User: The target is the DUF732 domain-containing protein from Mycobacterium.

Target sequence: MGVYLSRDKTATSPGPQTVTISASSAAIAPADGADAQFLSLLDGYGIKDNGKAAIRQRFMELGHHTCFLLLPPRPQSLELTVNNILSAQDQDTAAGNRWPMRFTHDDAEHLAQSAITAYCPSAQK

Starting nanobody, numbered sequentially like the target: QVQLQESGGGLVQAGGSLRLSCAASGSISSDNIMGWYRQAPGKEREFVAAINFGGQTFYADSVKGRFTISRDNAKNTVYLQMNSLKPEDTAVYYCAVTSLGFGLKRYWGQGTQVTVSS

Co-folded model of the target and the binder:
Amino acid sequence: MGVYLSRDKTATSPGPQTVTISASSAAIAPADGADAQFLSLLDGYGIKDNGKAAIRQRFMELGHHTCFLLLPPRPQSLELTVNNILSAQDQDTAAGNRWPMRFTHDDAEHLAQSAITAYCPSAQK
Amino acid sequence: QVQLQESGGGLVQAGGSLRLSCAASGSISSDNIMGWYRQAPGKEREFVAAINFGGQTFYADSVKGRFTISRDNAKNTVYLQMNSLKPEDTAVYYCAVTSLGFGLKRYWGQGTQVTVSS
Repeated sequence: MGVYLSRDKTATSPGPQTVTISASSAAIAPADGADAQFLSLLDGYGIKDNGKAAIRQRFMELGHHTCFLLLPPRPQSLELTVNNILSAQDQDTAAGNRWPMRFTHDDAEHLAQSAITAYCPSAQK
Repeated sequence: QVQLQESGGGLVQAGGSLRLSCAASGSISSDNIMGWYRQAPGKEREFVAAINFGGQTFYADSVKGRFTISRDNAKNTVYLQMNSLKPEDTAVYYCAVTSLGFGLKRYWGQGTQVTVSS
């Protein structure tokens, strides 16, 4: 399973359309239940949101962003994605939005790996 | 800095459609991620959809197949086509832009109200 790109099939109609001028990458939409799979993987690693929906949404957002960074048009390193997760926690803490646990580097790596598995498995290979 | 202007909200009957737009201006890198979030009264803000500069997308499970995110990179504008709307989609919809390389710093719009009547 990989990260999916909604292809632009029309530029002239309002309805369900995509208007883009950038090159598209290989477009495979994530499988149904990808969010549930991601959250289950995080739970297996002991990564806790303590039932707080805002934190759960933040973790999913970071998972999507991990895949965005690993995939075309300019794939970045896994280590960059891990460091961005740690920086996001610091940014949230500074803004008064403390996470229920302080991530170690391993925690951030597990979040990134879980995202690859659930949202963009093609990026691992 | 970065300013976001949403438009396109309104009142619509269940089963209907709306198209939201959000234009970003200011100091923003080209490698940005644009997205939509929503917040219903008394609930936490939740993710709806996101799209990167290259056109890759993610959707919340609750909107897959009904909502389509797209962007026009020349205008730094993101769109959300919302079809088959349900009363549960009623919320204030917020545009967001995320810049890379700084802890994924996120900028928010003011929000636009979407109300779906049954």

Expert: All structures and outcomes here are computed predictions, untested by experiment.

User: The binder's R106, in CDR3, forms a salt bridge with target E61 but also lies near the like-charged R58. What does R106->S do?

Expert: It is predicted to impair binding severely. The mutant has no reliable placement on the target, so its contacts are unknown. The salt bridge probably matters more than any repulsion from R58. The starting design stays.

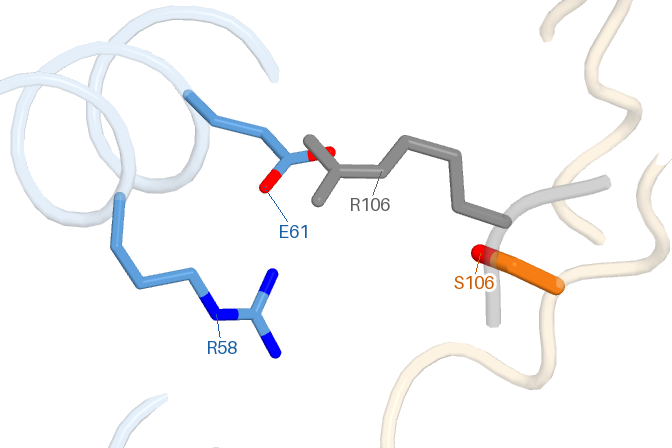
R106->S beside target R58 and E61, with the old side chain gray, the new one orange and target residues blue. These views use one predicted model apiece and draw its polar contacts as dashes; the text counts only contacts that most of the models share.

User: In CDR1, I33 rests against target H65 and F68. What about I33->Y?

Expert: This is expected to enhance affinity greatly, and it becomes the best design so far. Y33 keeps both contacts and adds a hydrogen bond to H65, so an aromatic ring with a polar tip seems to suit this spot. As the binder repositions, its L100 reaches F68 and its D61 hydrogen-bonds to the target backbone at A34 and D35, though its Y37 loses a bond to E61.

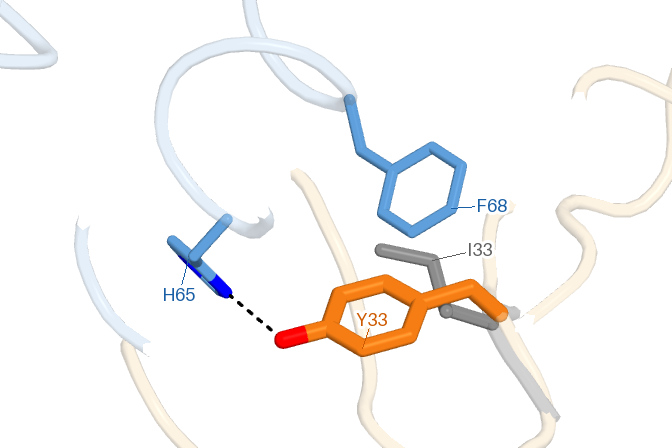
I33->Y with target H65 and F68, the old binder overlaid on the new pose.

User: G101 in CDR3 has no consistent contact with the target. How does G101->R fare?

Expert: The mutant is predicted to bind worse and is dropped. R101 finds no lasting partner either, and binder E44 leaves target A53. The contacts explain little, but the loop may need glycine's flexibility.

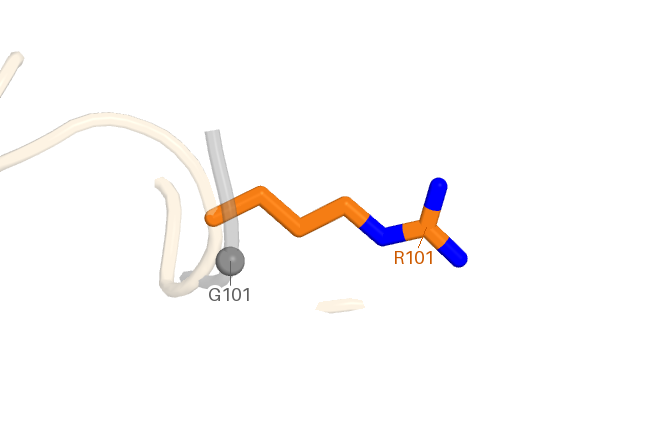
G101->R, the old binder overlaid on the new pose, with no target residue near enough to draw.

User: Next is Y59->I+R106->M. Y59 in CDR2 has no regular partner, while R106 pairs with target E61.

Expert: The pair is predicted to destabilize the complex greatly, so neither change is kept. I59 makes no stable contact, and M106 only grazes R58 and E61. Binder K64 gains a salt bridge to target D32, but F47 and D61 lose hydrogen bonds. Losing the E61 pairing is a plausible cause, although the two changes cannot be separated.

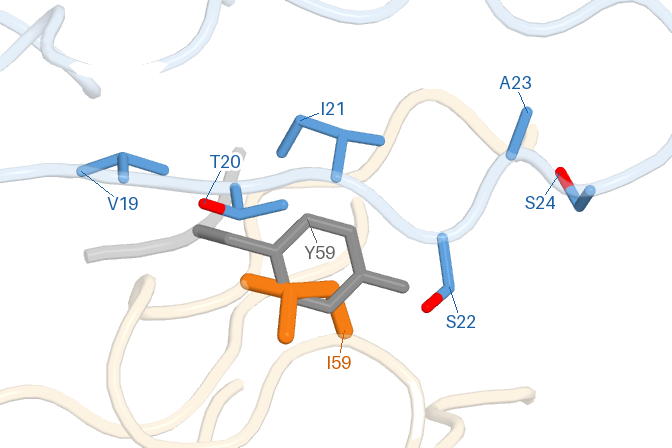
Y59->I beside the target stretch from V19 to S24.

User: Q56 in CDR2 leans on target L71. What happens with Q56->I?

Expert: The prediction is improved binding, making this the best design so far, with Y33 and I56. Isoleucine touches F68 and P72 as well as L71. A branched hydrocarbon probably matches this nonpolar patch better than a polar amide does.

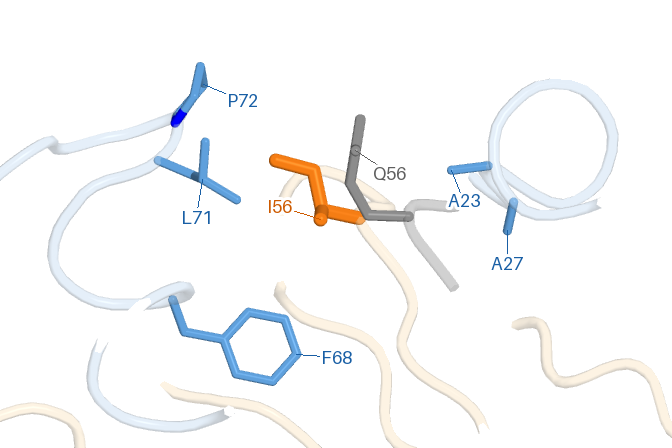
Q56->I among target A23, A27, F68, L71 and P72.

User: And S99->D, where the CDR3 serine just brushes target H65?

Expert: That change is expected to reduce affinity and is set aside. D99 also only skims H65, while the backbone of binder G103 loses its hydrogen bond to that histidine. The new charge may disturb the loop without finding a partner.

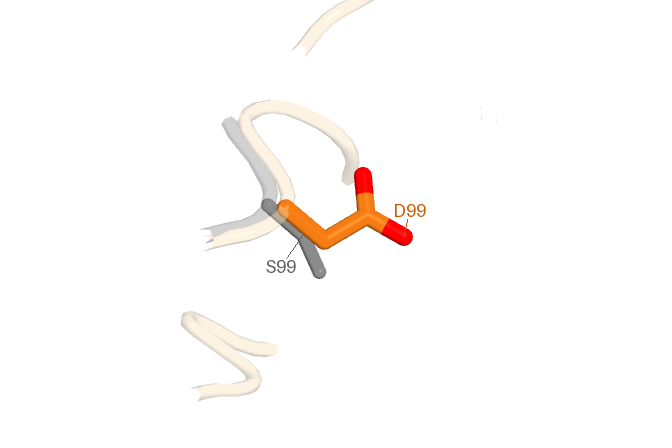
S99->D, with no target residue close enough to show.

User: G103 hydrogen-bonds through its backbone to target H65 and N84. What does G103->A do?

Expert: Predicted binding is essentially unchanged, so glycine stays. A103 retains only a faint contact with N84. Those backbone bonds may be dispensable or offset as the binder resettles; the contacts do not say which.

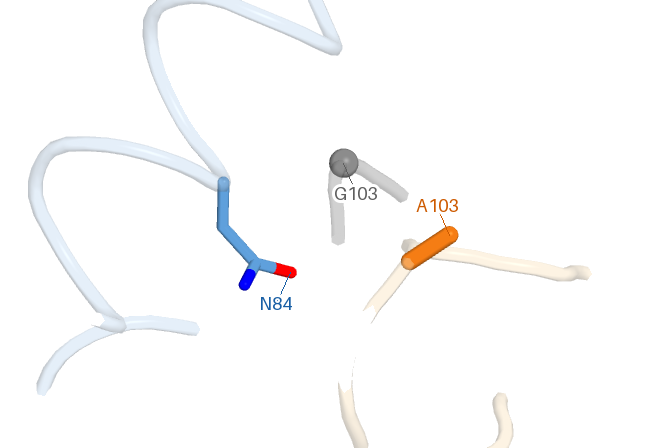
G103->A near target N84, the old binder overlaid on the new pose.

User: L100 in CDR3 nestles against target H65, F68 and L69. How about L100->I?

Expert: This mutant is expected to be a weaker binder, and leucine is retained. I100 touches F68 and L69 but misses H65, and binder E46 slips off target Q57. Branching closer to the backbone probably fits this surface less well, despite the same size.

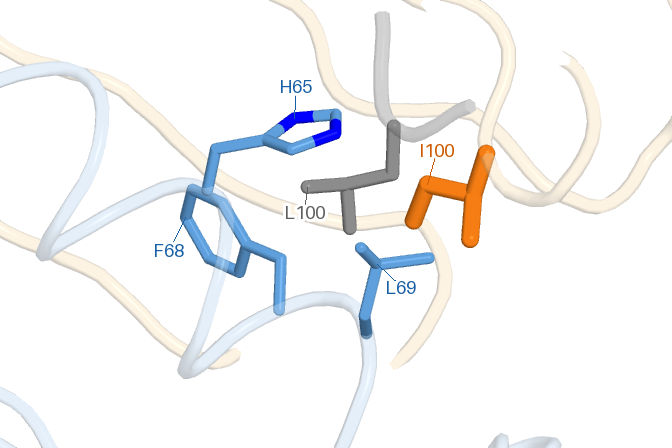
L100->I against target H65, F68 and L69.

User: Consider Y33->R+G103->Q. Y33 bonds to target H65 and touches F68, and the G103 backbone bonds to H65 and N84.

Expert: Together they are predicted to bind far worse and are discarded. No dependable binding arrangement emerges. Losing the aromatic ring or crowding CDR3 could each be responsible.

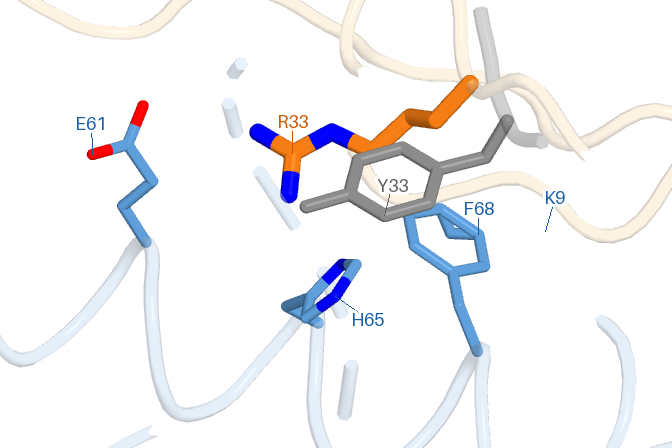
Y33->R with target K9, E61, H65 and F68.

User: What about Y33->V alone, replacing the ring that meets target H65 and F68?

Expert: A large drop in affinity is expected, so Y33 stays. Valine touches F68 but loses H65, and binder D61 parts from target G33 and A34. Valine seems too short to span both rings, and its side chain cannot hydrogen-bond.

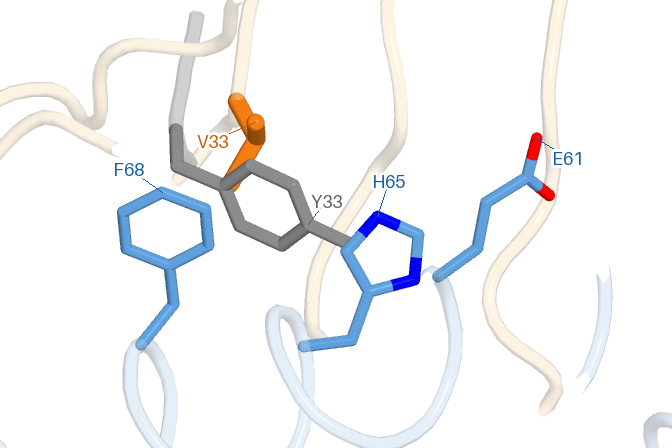
Y33->V with target E61, H65 and F68.

User: Y59 still has no regular partner. What comes of Y59->W?

Expert: It is predicted to impair binding and is not kept. W59 reaches target S25 and A29, and binder I69 and R71 form backbone bonds with A23 and I21. However, I56 loses P72, and E44 and E46 lose A54 and Q57. The larger ring may draw the binder into a position that costs more than it gains.

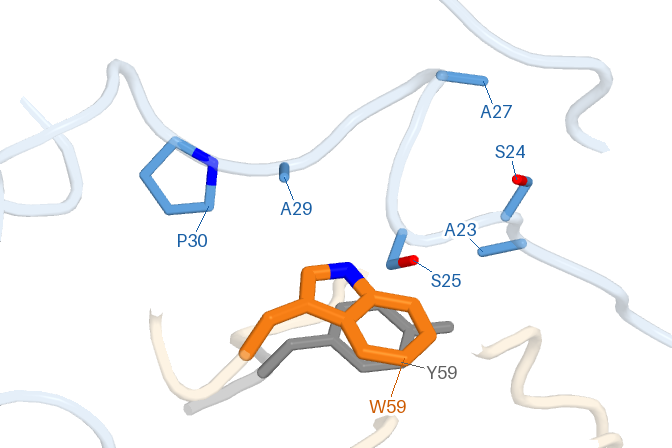
Y59->W near target A23, S24, S25, A27, A29 and P30.

User: Then F58->Y+Y59->Q? F58 in CDR2 sits among target H64, C67, F68 and Y119, while Y59 lacks a lasting contact.

Expert: This combination is expected to be a much weaker binder and is dropped. Y58 keeps those neighbors and adds a hydrogen bond to the Y119 backbone, while Q59 finds no partner. Binder E46 and D61 lose contacts. The hydroxyl may be awkward to bury, or Y59 may support the binder's own structure; neither change is isolated.

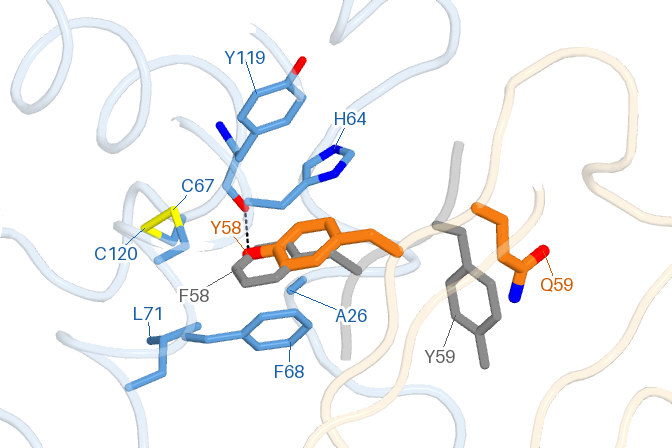
F58->Y+Y59->Q, with target residues including H64, C67, F68, L71 and Y119.

User: Neither F53 nor T57, both in CDR2, touches the target consistently. What does F53->M+T57->A give?

Expert: The pair is predicted to stabilize the complex, and joins Y33 and I56 in the best design so far. M53 lightly brushes target I21 and P73, and A57 rests on A23. In the adjusted pose, I56 reaches I28 and the binder's R45 backbone bonds to Q57, while E46 and D61 give up contacts. A smaller residue at 57 may allow a closer approach, but neither change can be credited alone.

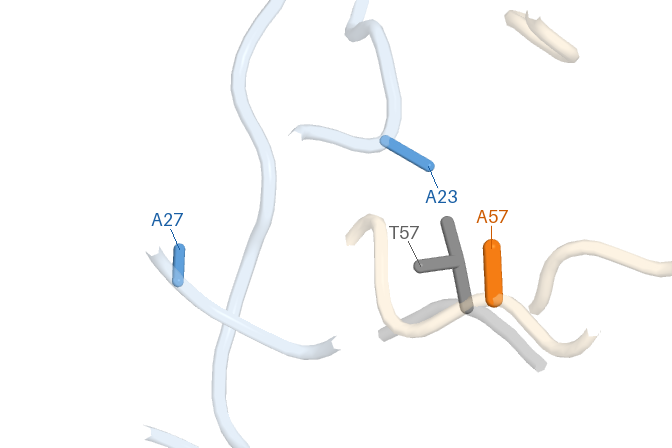
T57->A beside target A23 and A27.

User: In this design, the G101 backbone hydrogen-bonds to target H65. What about G101->T?

Expert: Affinity is expected to fall, so G101 remains. T101 has no persistent contact, and nearby L100, G103 and L104 lose contacts with H65, N84 and R58, respectively. As with arginine, a side chain here probably hinders a loop shape that glycine allows.

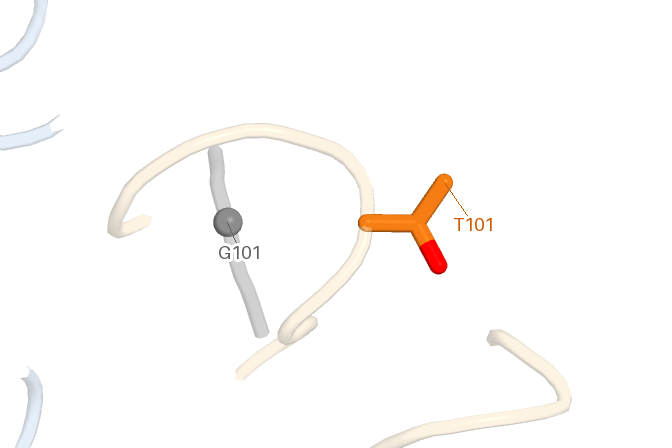
G101->T, the old binder overlaid on the new pose, with no target residue in drawing range.

User: A50 in CDR2 lies against target F68. How does A50->M turn out?

Expert: It is predicted to bind much worse and is left out. M50 still touches F68, and binder Y37 and F102 gain contacts with E61 and N83, but L100 loses H65. These differences hardly explain so large a drop, though methionine may crowd a space suited to alanine.

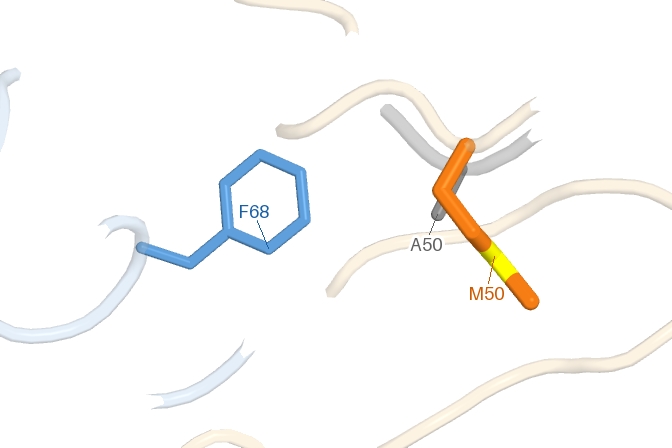
A50->M against target F68.

User: Y33->F removes the hydroxyl from the residue that bonds to target H65 and touches F68. What follows?

Expert: The change is predicted to destabilize the complex, so tyrosine is kept. F33 contacts H65, F68 and L69 but lacks the hydrogen bond. Despite some gains elsewhere, L100 loses H65 and F68, and I56 loses P72. The penalty is smaller than with valine, suggesting that both ring and hydroxyl contribute.

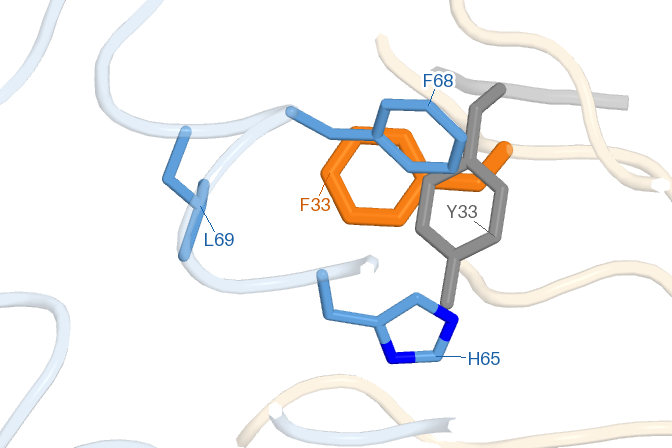
Y33->F with target H65, F68 and L69.

User: And Y33->G, which removes the whole side chain facing target H65 and F68?

Expert: Binding is predicted to be severely impaired, and Y33 again stays. G33 makes no lasting contact, binder D31 loses its salt bridge with R74, and G103 loses its bond to H65. New contacts from T98 and L104 apparently cannot make up for the missing ring.

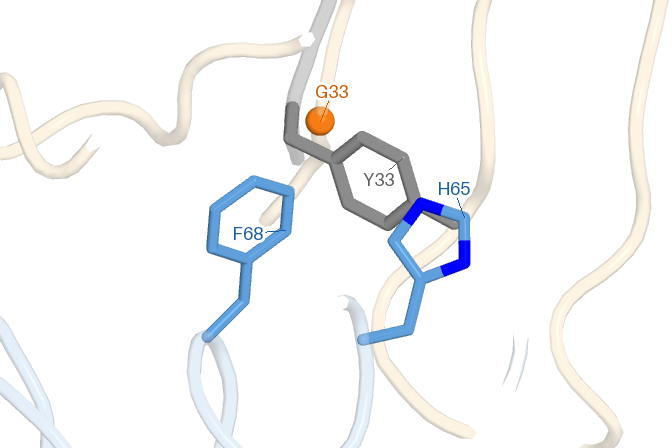
Y33->G beside target H65 and F68.

User: Which design is best overall?

Expert: The one carrying I33->Y+F53->M+Q56->I+T57->A. It is expected to be a far stronger binder than the start, and its interface is modelled with confidence.

Final sequence: QVQLQESGGGLVQAGGSLRLSCAASGSISSDNYMGWYRQAPGKEREFVAAINMGGIAFYADSVKGRFTISRDNAKNTVYLQMNSLKPEDTAVYYCAVTSLGFGLKRYWGQGTQVTVSS

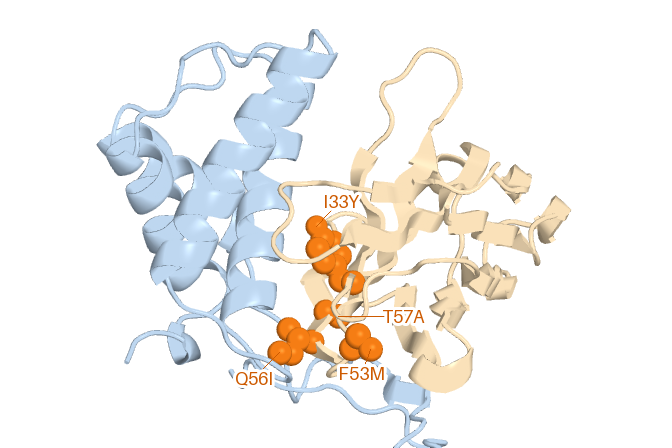
The whole final complex, with the target pale blue, the binder pale orange and side chains that differ from the start as orange spheres.

User: What does this target want from a binder?

Expert: The predictions favor close coverage of the target helix bearing H64, H65, F68 and L69. Binder position 33 does best with tyrosine, whose ring meets H65 and F68 while its hydroxyl bonds to H65. Around it, they favor leucine at 100, a small alanine at 50 and nonpolar isoleucine at 56, against F68, L71 and P72. F58 sits among P30, H64, C67, F68 and Y119, and M53 and A57 are favored as a pair.

Arginine at 106 is preferred, pairing with target E61. Glycine at 101 appears to help CDR3 place its backbone near H65, N84 and Q91, while 103 tolerates alanine. Binder D31 pairs with R74, and framework I69 and R71 make backbone bonds to the I21 to A23 stretch, though these positions are never varied.

The predictions argue against shrinking 33 or removing its hydroxyl, losing the charge at 106, adding bulk at 50 or 101, and using aspartate at 99 or isoleucine at 100. Every mutant replacing Y59 is also predicted to bind worse, although only tryptophan is tried alone. Extra contacts are no guarantee of better predicted binding, especially when those around H65 and F68 are disturbed.